Mutational analysis of a minibinder against a bacterial exonuclease domain

The target was an exonuclease domain-containing protein from the Bacillus cereus group.

Target sequence: MDRDQFVLLDTETIGLTLTDQIIEISVIDLNGNILLNSLVKPTINIPAEAASIHGITNAMVHDAPSWKAIYKELREVTVGKTLLIYNDEYDIGMIENTCIANKIEFKNLRILNPNVL

Starting sequence of the 94-residue minibinder: SDEALERIAEFLSRRFPRSLRALLYAAVSRIRRAGRLPEEARRRARREVLAEVDRYRDLFGPDSRRRMFRRMMKLLYFIIELLEIEREERRRRQ

Co-folded model of the target and the binder:
């Protein structure tokens, strides 16, 4: 398998529930090149308790791009790529939930569980 | 490469508290050392490291810090896979 086919996805969400929205997303390739790194403006406020833990405040996301813009970029940087995700149900679920919250159609992404490599 | 691994680990752990970063890098060091072992022993050593790290989950409980611990575990699994990919690439060149 060619390492250039793979990318790693990482996200931060407002809180801990499975219905929370993504507020930061990063995509990095296996050579260490950052393909996407952005804050995301959520459709609701970030509670102070959550911000005290992950460090992302309402002020920080005030001028951040919407999920609509970020999801378009996510699709573009992952074209022809396979996402290496250890617990894919959680991370994909957060993407799907954020799409729902922003009224964006979720499209499946190509995923490989690292244990298959 | 070691350079790529360090760039990835530093970037994805940039928002981790100091104690979580310390746990991550200690685990990475042990896993890198295990890379010298034959395949079966290497897989066993990695499982042992992961199990030991996972015991620290209780320090984060079910509260909001659990998300950050989960991100650290995800990164650790990715680092393991990257090391295996690099091992296979090196083997093909020999």
């Amino acid at each position: 398998m060619d390492r250039d086919q793979f990318v790693l996805l990482d996200t931060e969400t407002i809180g801990l529930t499975l219905t929370d929205q993504i507020i930061e997303i990063s995509v990095i390739d296996l050579n260490g090149n950052i393909l996407l790194n952005s804050l995301v403006k959520p459709t609701i406020n970030i509670p102070a308790e959550a911000a005290s833990i992950h460090g992302i405040t309402n002020a920080m996301v005030h001028d951040a791009p919407s999920w609509k813009a970020i999801y378009k970029e996510l699709r573009e940087v992952t074209v022809g790529k396979t996402l290496l995700i250890y617990n894919d149900e959680y991370d994909i679920g957060m993407i799907e939930n954020t799409c729902i919250a922003n009224k964006i159609e979720f499209k499946n992404l190509r995923i490989l569980n690292p244990n298959v490599l | 490469s070691d350079e790529a691994l360090e760039r990835i680990a530093e970037f994805l752990s940039r928002r981790f508290p100091r104690s979580l970063r310390a746990l991550l890098y200690a685990a990475v060091s042990r896993i890198r050392r295990a890379g010298r072992l034959p395949e079966e022993a290497r897989r066993r050593a990695r499982r042992e490291v992961l199990a030991e790290v996972d015991r620290y989950r209780d320090l984060f409980g079910p509260d909001s810090r659990r998300r950050m611990f989960r991100r650290m575990m995800k990164l650790l699994y990715f680092i393991i896979e990257l090391l295996e990919i690099e091992r296979e690439e090196r083997r093909r060149r020999q």

All structures and binding effects described here were predicted by a model, not measured in experiments.

The first candidate mutated binder alanine 4 and phenylalanine 78, both to leucine. In the starting template, Ala4 in helix 1 lay against target Asn31, and Phe78 in helix 4 against target Leu8, Leu30 and Leu84. The predicted effect on binding was strongly unfavorable. No reliable complex emerged, so the loss could not be traced to either mutation, and both were discarded.

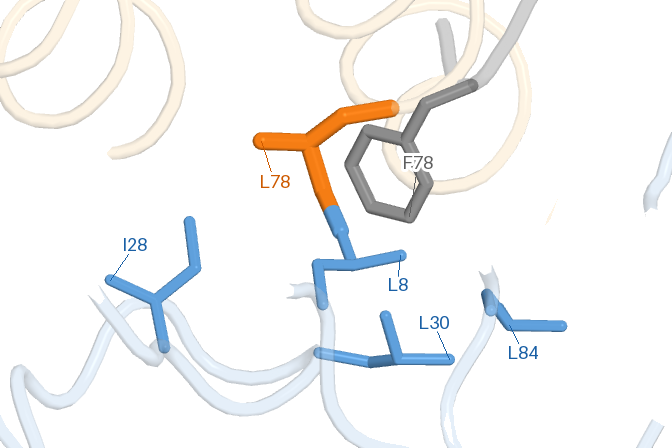
Binder phenylalanine 78 to leucine near target Leu8, Leu30 and Leu84, with the old side chain gray, the new one orange and target residues blue. Each close-up shows one of several predicted models, with close polar atoms joined by dashes; the text counts only contacts that most of the models share.

The second candidate changed phenylalanine 11 to leucine in helix 1, where the ring had covered target Ser26, Ile28, Ile34 and Asn37. Carrying this mutation, the binder was expected to attach far less firmly. Its placement became uncertain, perhaps because leucine, although hydrophobic, could not span the patch as a flat ring did.

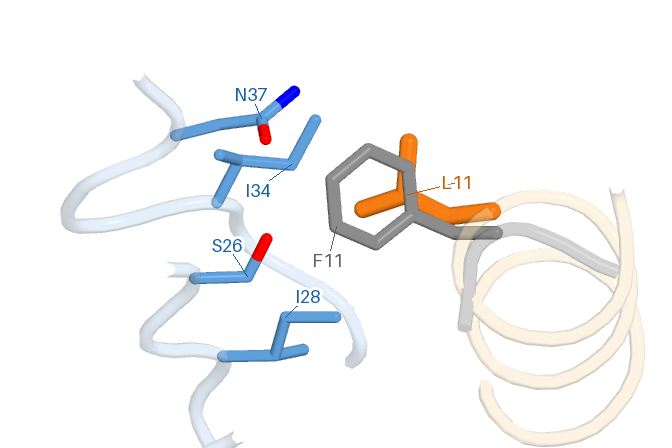
Binder phenylalanine 11 to leucine, with target Ser26, Ile28, Ile34 and Asn37.

Isoleucine 8 to tyrosine was considered next, at a helix 1 site nestled against target Ile28, Leu30 and Gly32. It tended to worsen predicted binding severely. The model found no dependable arrangement, suggesting that a bulky ring with a polar tip fitted poorly in this nonpolar space.

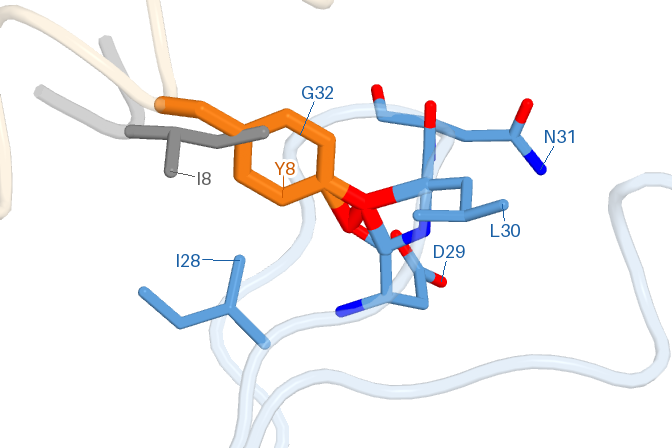
Binder isoleucine 8 to tyrosine, with target Ile28 through Gly32.

The fourth candidate mutated arginine 7 to methionine, also in helix 1, where the arginine had only grazed target Asn31 and Gly32. The mutation appeared to impair modelled binding greatly. The complex could no longer be placed with confidence, which such slight contacts did not explain, and the starting design remained the template.

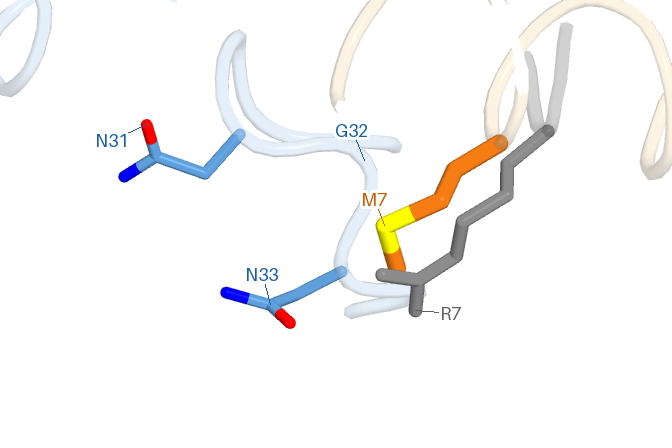
Binder arginine 7 to methionine, with target Asn31, Gly32 and Asn33.

The fifth candidate combined alanine 27 to leucine with tyrosine 77 to tryptophan. Ala27 in helix 2 had no persistent target contact, whereas Tyr77 in helix 4 leaned on target Tyr86 and hydrogen-bonded to it. According to the model, the pair likely enhanced binding, and this candidate became the template. Leu27 likewise had no lasting contact, while Trp77 gave up the hydrogen bond but reached both target Tyr86 and Pro114. Binder Ile85 also gained contact with target Arg3. The broader ring may have buried more nonpolar surface, although its contribution was not separated from that of Leu27.

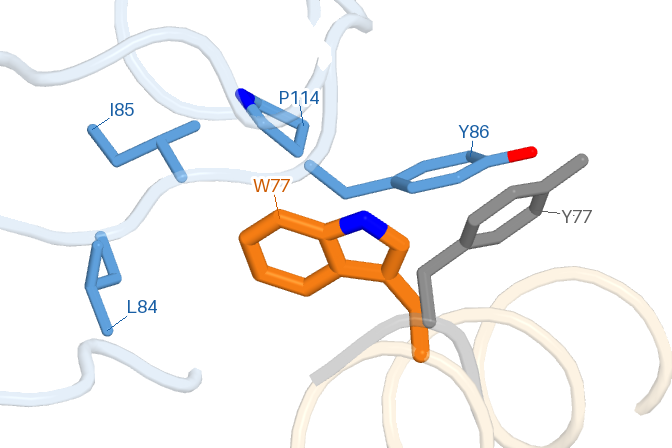
Binder tyrosine 77 to tryptophan, with target Leu84, Tyr86 and Pro114.

The sixth candidate changed arginine 92 to glutamate near the end of helix 4, where the arginine had brushed target Met1. Here the charge reversal kept predicted binding about steady, and it was not retained. Glu92 hydrogen-bonded to the backbone of target Met1, while target Asp10 gained a salt bridge from binder Arg14 and lost one from Arg71. This peripheral position probably mattered little.

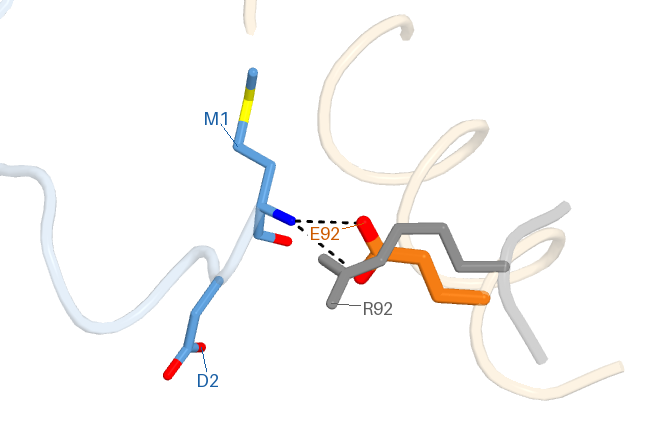
Binder arginine 92 to glutamate, with target Met1 and Asp2.

The seventh candidate paired arginine 66 to methionine with glutamate 86 to aspartate, both in helix 4. Arg66 had rested on target Leu16, and Glu86 had lain along target Arg3 in a salt bridge. The computed effect on binding was unfavorable. Met66 still met target Leu16, and Asp86 kept the bridge without the packing, while binder Arg14 lost a hydrogen bond to target Ser26. The shorter acid may have fitted less closely, but the methionine could also have been responsible.

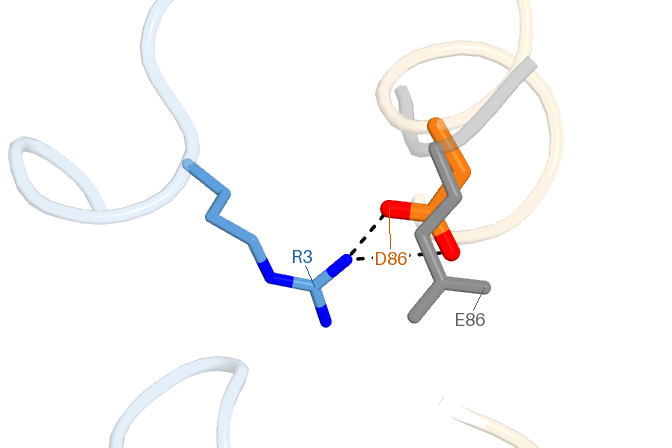
Binder glutamate 86 to aspartate, with target Arg3.

The eighth candidate mutated arginine 67 to lysine and phenylalanine 78 to proline. In helix 4, Arg67 had formed a salt bridge with target Glu12, hydrogen-bonded to the backbone of Thr13 and Ile14, and touched Gly15 and Leu16. Binder Phe78 had sat against target Leu8 and Leu84. With both mutations, the binder was predicted to attach less firmly. It docked differently, leaving Lys67 without a stable partner and Pro78 against target Leu117. Proline may have distorted the helix, and lysine offers fewer hydrogen-bond donors than arginine, but neither cause was isolated.

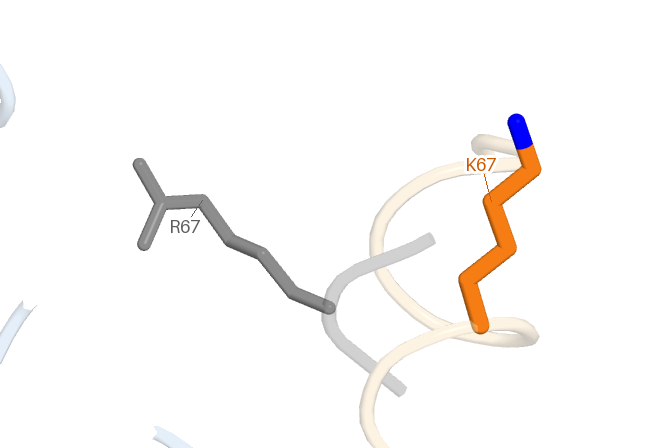
Binder arginine 67 to lysine, with the old binder superimposed on the new pose and no target residue near enough to draw.

Arginine 15 to lysine was then considered together with arginine 92 to lysine. Arg15 in helix 1 had lain against target Glu24 in a salt bridge, and Arg92 had skimmed target Met1. The pair tended to worsen modelled binding. Lys15 preserved the bridge but not the packing, Lys92 remained marginal, and binder Arg14 lost its bonds to target Glu24 and Ser26. Charge alone may have been insufficient at position 15, though that mutation was not tested separately.

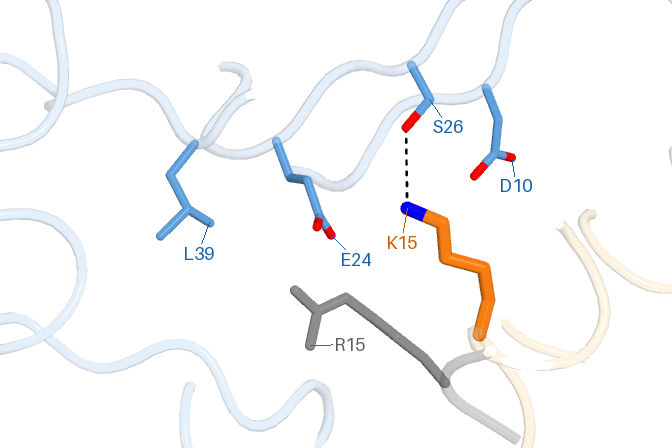
Binder arginine 15 to lysine, with target Asp10, Glu24 and Ser26.

The tenth candidate changed arginine 71 to aspartate in helix 4, where the arginine had formed salt bridges with target Asp10 and Glu12. This appeared to impair predicted binding. Asp71 made no sustained contact, and binder Lys74 lost its bridge to target Asp91, while binder Arg70 left target Tyr90 for Glu12. The target's acidic cluster probably repelled the new carboxylate.

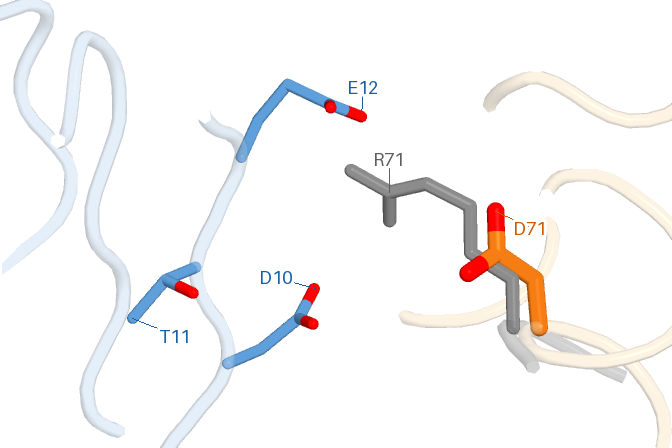
Binder arginine 71 to aspartate, with target Asp10, Thr11 and Glu12.

The eleventh candidate carried alanine 4 to leucine alone, at the helix 1 site touching target Asn31. By the model's account, this likely diminished binding sharply. Leu4 still touched that asparagine, but binder Leu12 lost contact with target Asp10. These modest changes did not explain so large a loss, although added bulk might have disturbed the seating of helix 1. This mutation could therefore have accounted for much of the first candidate's decline.

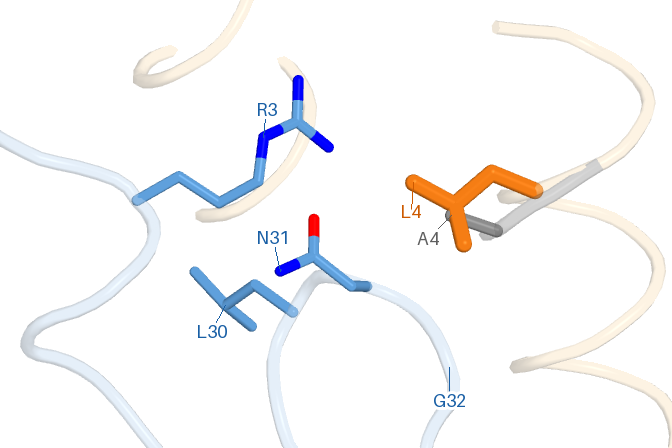
Binder alanine 4 to leucine, with target Arg3, Leu30, Asn31 and Gly32.

The twelfth candidate mutated glutamate 81 to glycine in helix 4, where the glutamate had pressed against target Leu117. Here the mutation raised predicted binding, and it joined Leu27 and Trp77 in the template. Gly81 made only faint contact with target Pro114 and Leu117, and binder Arg14 lost its bridge to target Glu24. With no substantial new contact, the benefit plausibly came from removing a charged side chain from nonpolar surroundings.

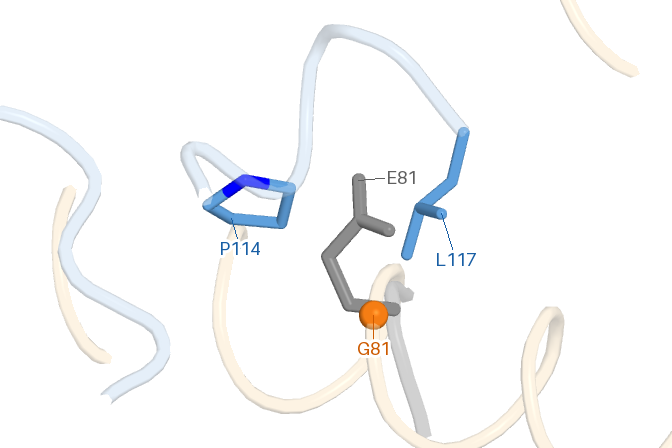
Binder glutamate 81 to glycine, with target Pro114 and Leu117.

The thirteenth candidate combined arginine 67 to histidine with tryptophan 77 to serine. Arg67 had engaged target Glu12, Leu16 and the backbone of Thr13 and Ile14, while Trp77 had covered target Tyr86, Pro114 and Asn115. The computed effect on binding was essentially null, and the template was kept. His67 hydrogen-bonded to target Glu12 and reached Ile53 and His54. Binder Ser77 touched target Tyr86 and hydrogen-bonded to Asn115. These contacts may have offset those lost, or the two mutations may have had opposing effects.

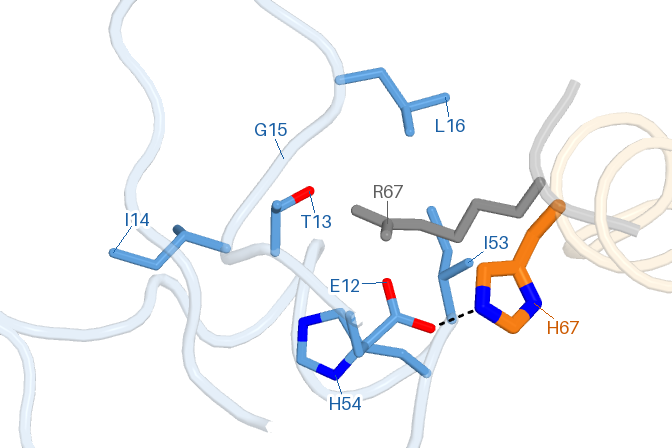
Binder arginine 67 to histidine, with target Glu12, Leu16, Ile53 and His54.

The fourteenth candidate changed isoleucine 85 to tryptophan in helix 4, where the isoleucine had been tucked among target Arg3, Phe6, Leu30, Leu84 and Leu117. Carrying tryptophan, the binder was expected to attach much less firmly. Trp85 merely grazed target Met1, Phe6 and Leu117, and binder Glu86 and Glu89 no longer lay against target Arg3. The ring was probably too large for the pocket and disturbed the neighboring contacts.

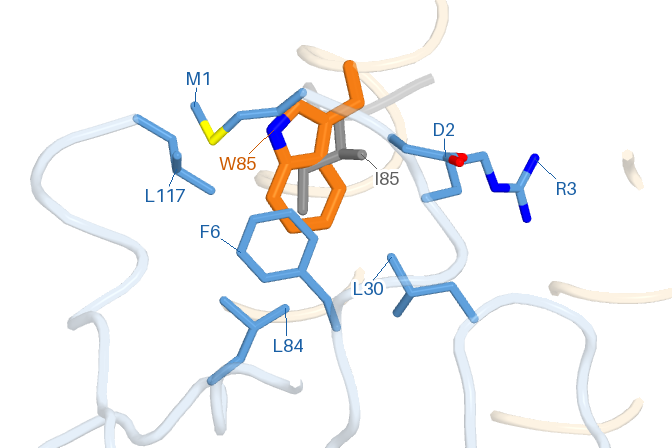
Binder isoleucine 85 to tryptophan, with target Arg3, Phe6, Leu30, Leu84 and Leu117.

Aspartate 63 to arginine and glycine 81 to alanine were considered together. In helix 4, Asp63 had lightly touched target Ile53, and Gly81 had brushed target Pro114 and Leu117. The pair tended to improve predicted binding, and both entered the template. Arg63 formed a salt bridge with target Glu49 and lay against Ile53, while Ala81 stayed in light contact and binder Arg15 gained a bridge to target Glu12. Charge complementarity and alanine's greater helix propensity were both plausible reasons, and neither could be singled out.

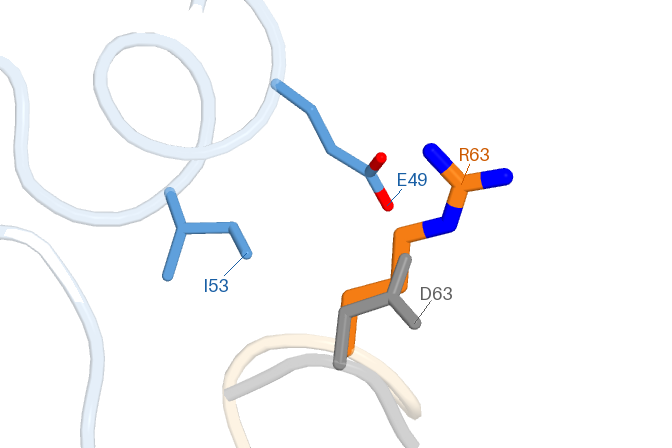
Binder aspartate 63 to arginine, with target Glu49 and Ile53.

The sixteenth candidate mutated arginine 67 to tyrosine. In the new template, this arginine bridged to target Glu12, hydrogen-bonded to the Thr13 backbone and contacted Leu16 and His54. The mutation appeared to have little effect on modelled binding and was not adopted. Tyr67 hydrogen-bonded to target Glu12 and settled against Ile53 and His54, while binder Arg15 lost its bridges to target Asp10 and Glu12. As with histidine, a polar ring seemed able to stand in for arginine.

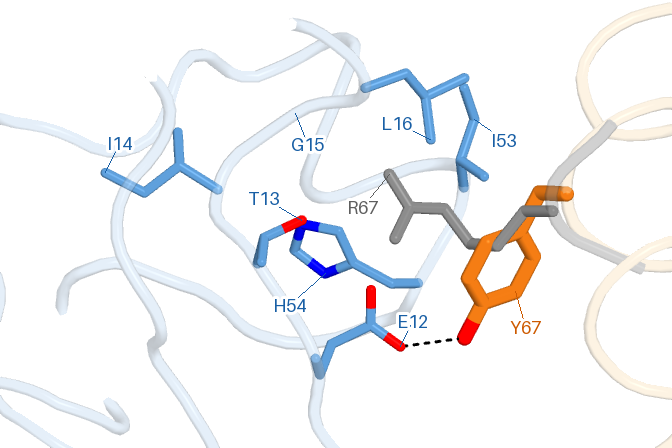
Binder arginine 67 to tyrosine, with target Glu12, Thr13, Ile53 and His54.

The seventeenth candidate changed arginine 43 to histidine in helix 3, where the arginine had hydrogen-bonded to the backbone of target Leu117. Judging from the model, this likely had no appreciable effect on binding, and the template stood. His43 scarcely reached that leucine, which binder Ile85 now contacted. The lost bond was probably minor or compensated.

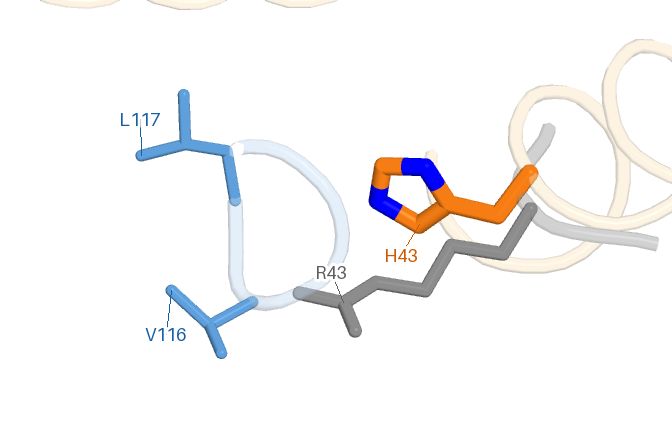
Binder arginine 43 to histidine, with target Val116 and Leu117.

The best design overall was the fifteenth candidate, whose predicted binding was far better than that of the starting design and whose interface was modelled with confidence. It carried alanine 27 to leucine, aspartate 63 to arginine, tyrosine 77 to tryptophan and glutamate 81 to alanine.

Final sequence: SDEALERIAEFLSRRFPRSLRALLYALVSRIRRAGRLPEEARRRARREVLAEVDRYRDLFGPRSRRRMFRRMMKLLWFIIALLEIEREERRRRQ

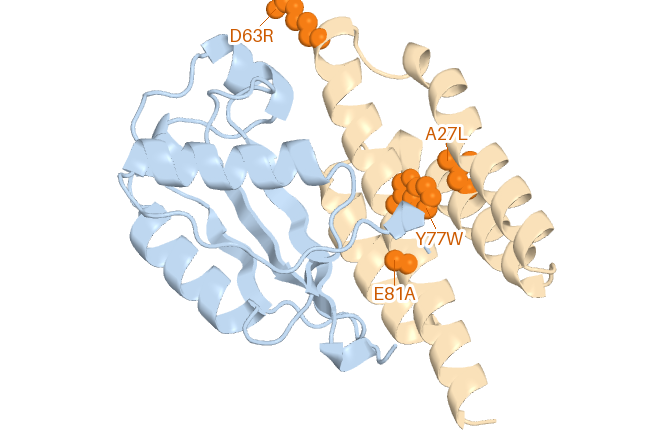
The final complex, with the target pale blue, the binder pale orange and side chains differing from the start as orange spheres.

Taken together, the predictions favored a binder that presented closely fitted nonpolar side chains and positive charges along helices 1 and 4. In helix 1, they favored small Ala4, branched Ile8 and aromatic Phe11 against the target surface around Ile28 to Ile34, and preferred arginine to methionine at position 7. In helix 4, Phe78 and Ile85 covered the target's leucine-rich patch, and position 81 suited a small, uncharged residue. Binder Arg15, Arg71 and Lys74 complemented the acidic cluster of target Asp10, Glu12, Glu24 and Asp91, whereas target Arg3 was met by binder Glu86 and Glu89. Position 67 accepted arginine or a polar ring able to bond with target Glu12, and positions 43 and 92 seemed tolerant. Arg63 and Trp77 were favored only as members of paired mutations.

The predictions disfavored added bulk at binder positions 4, 8 and 85, loss of the ring at 11, and an acid at 71. On the weaker evidence of double mutations, they also argued against lysine at 15 or 67, proline at 78 and the shorter acid at 86.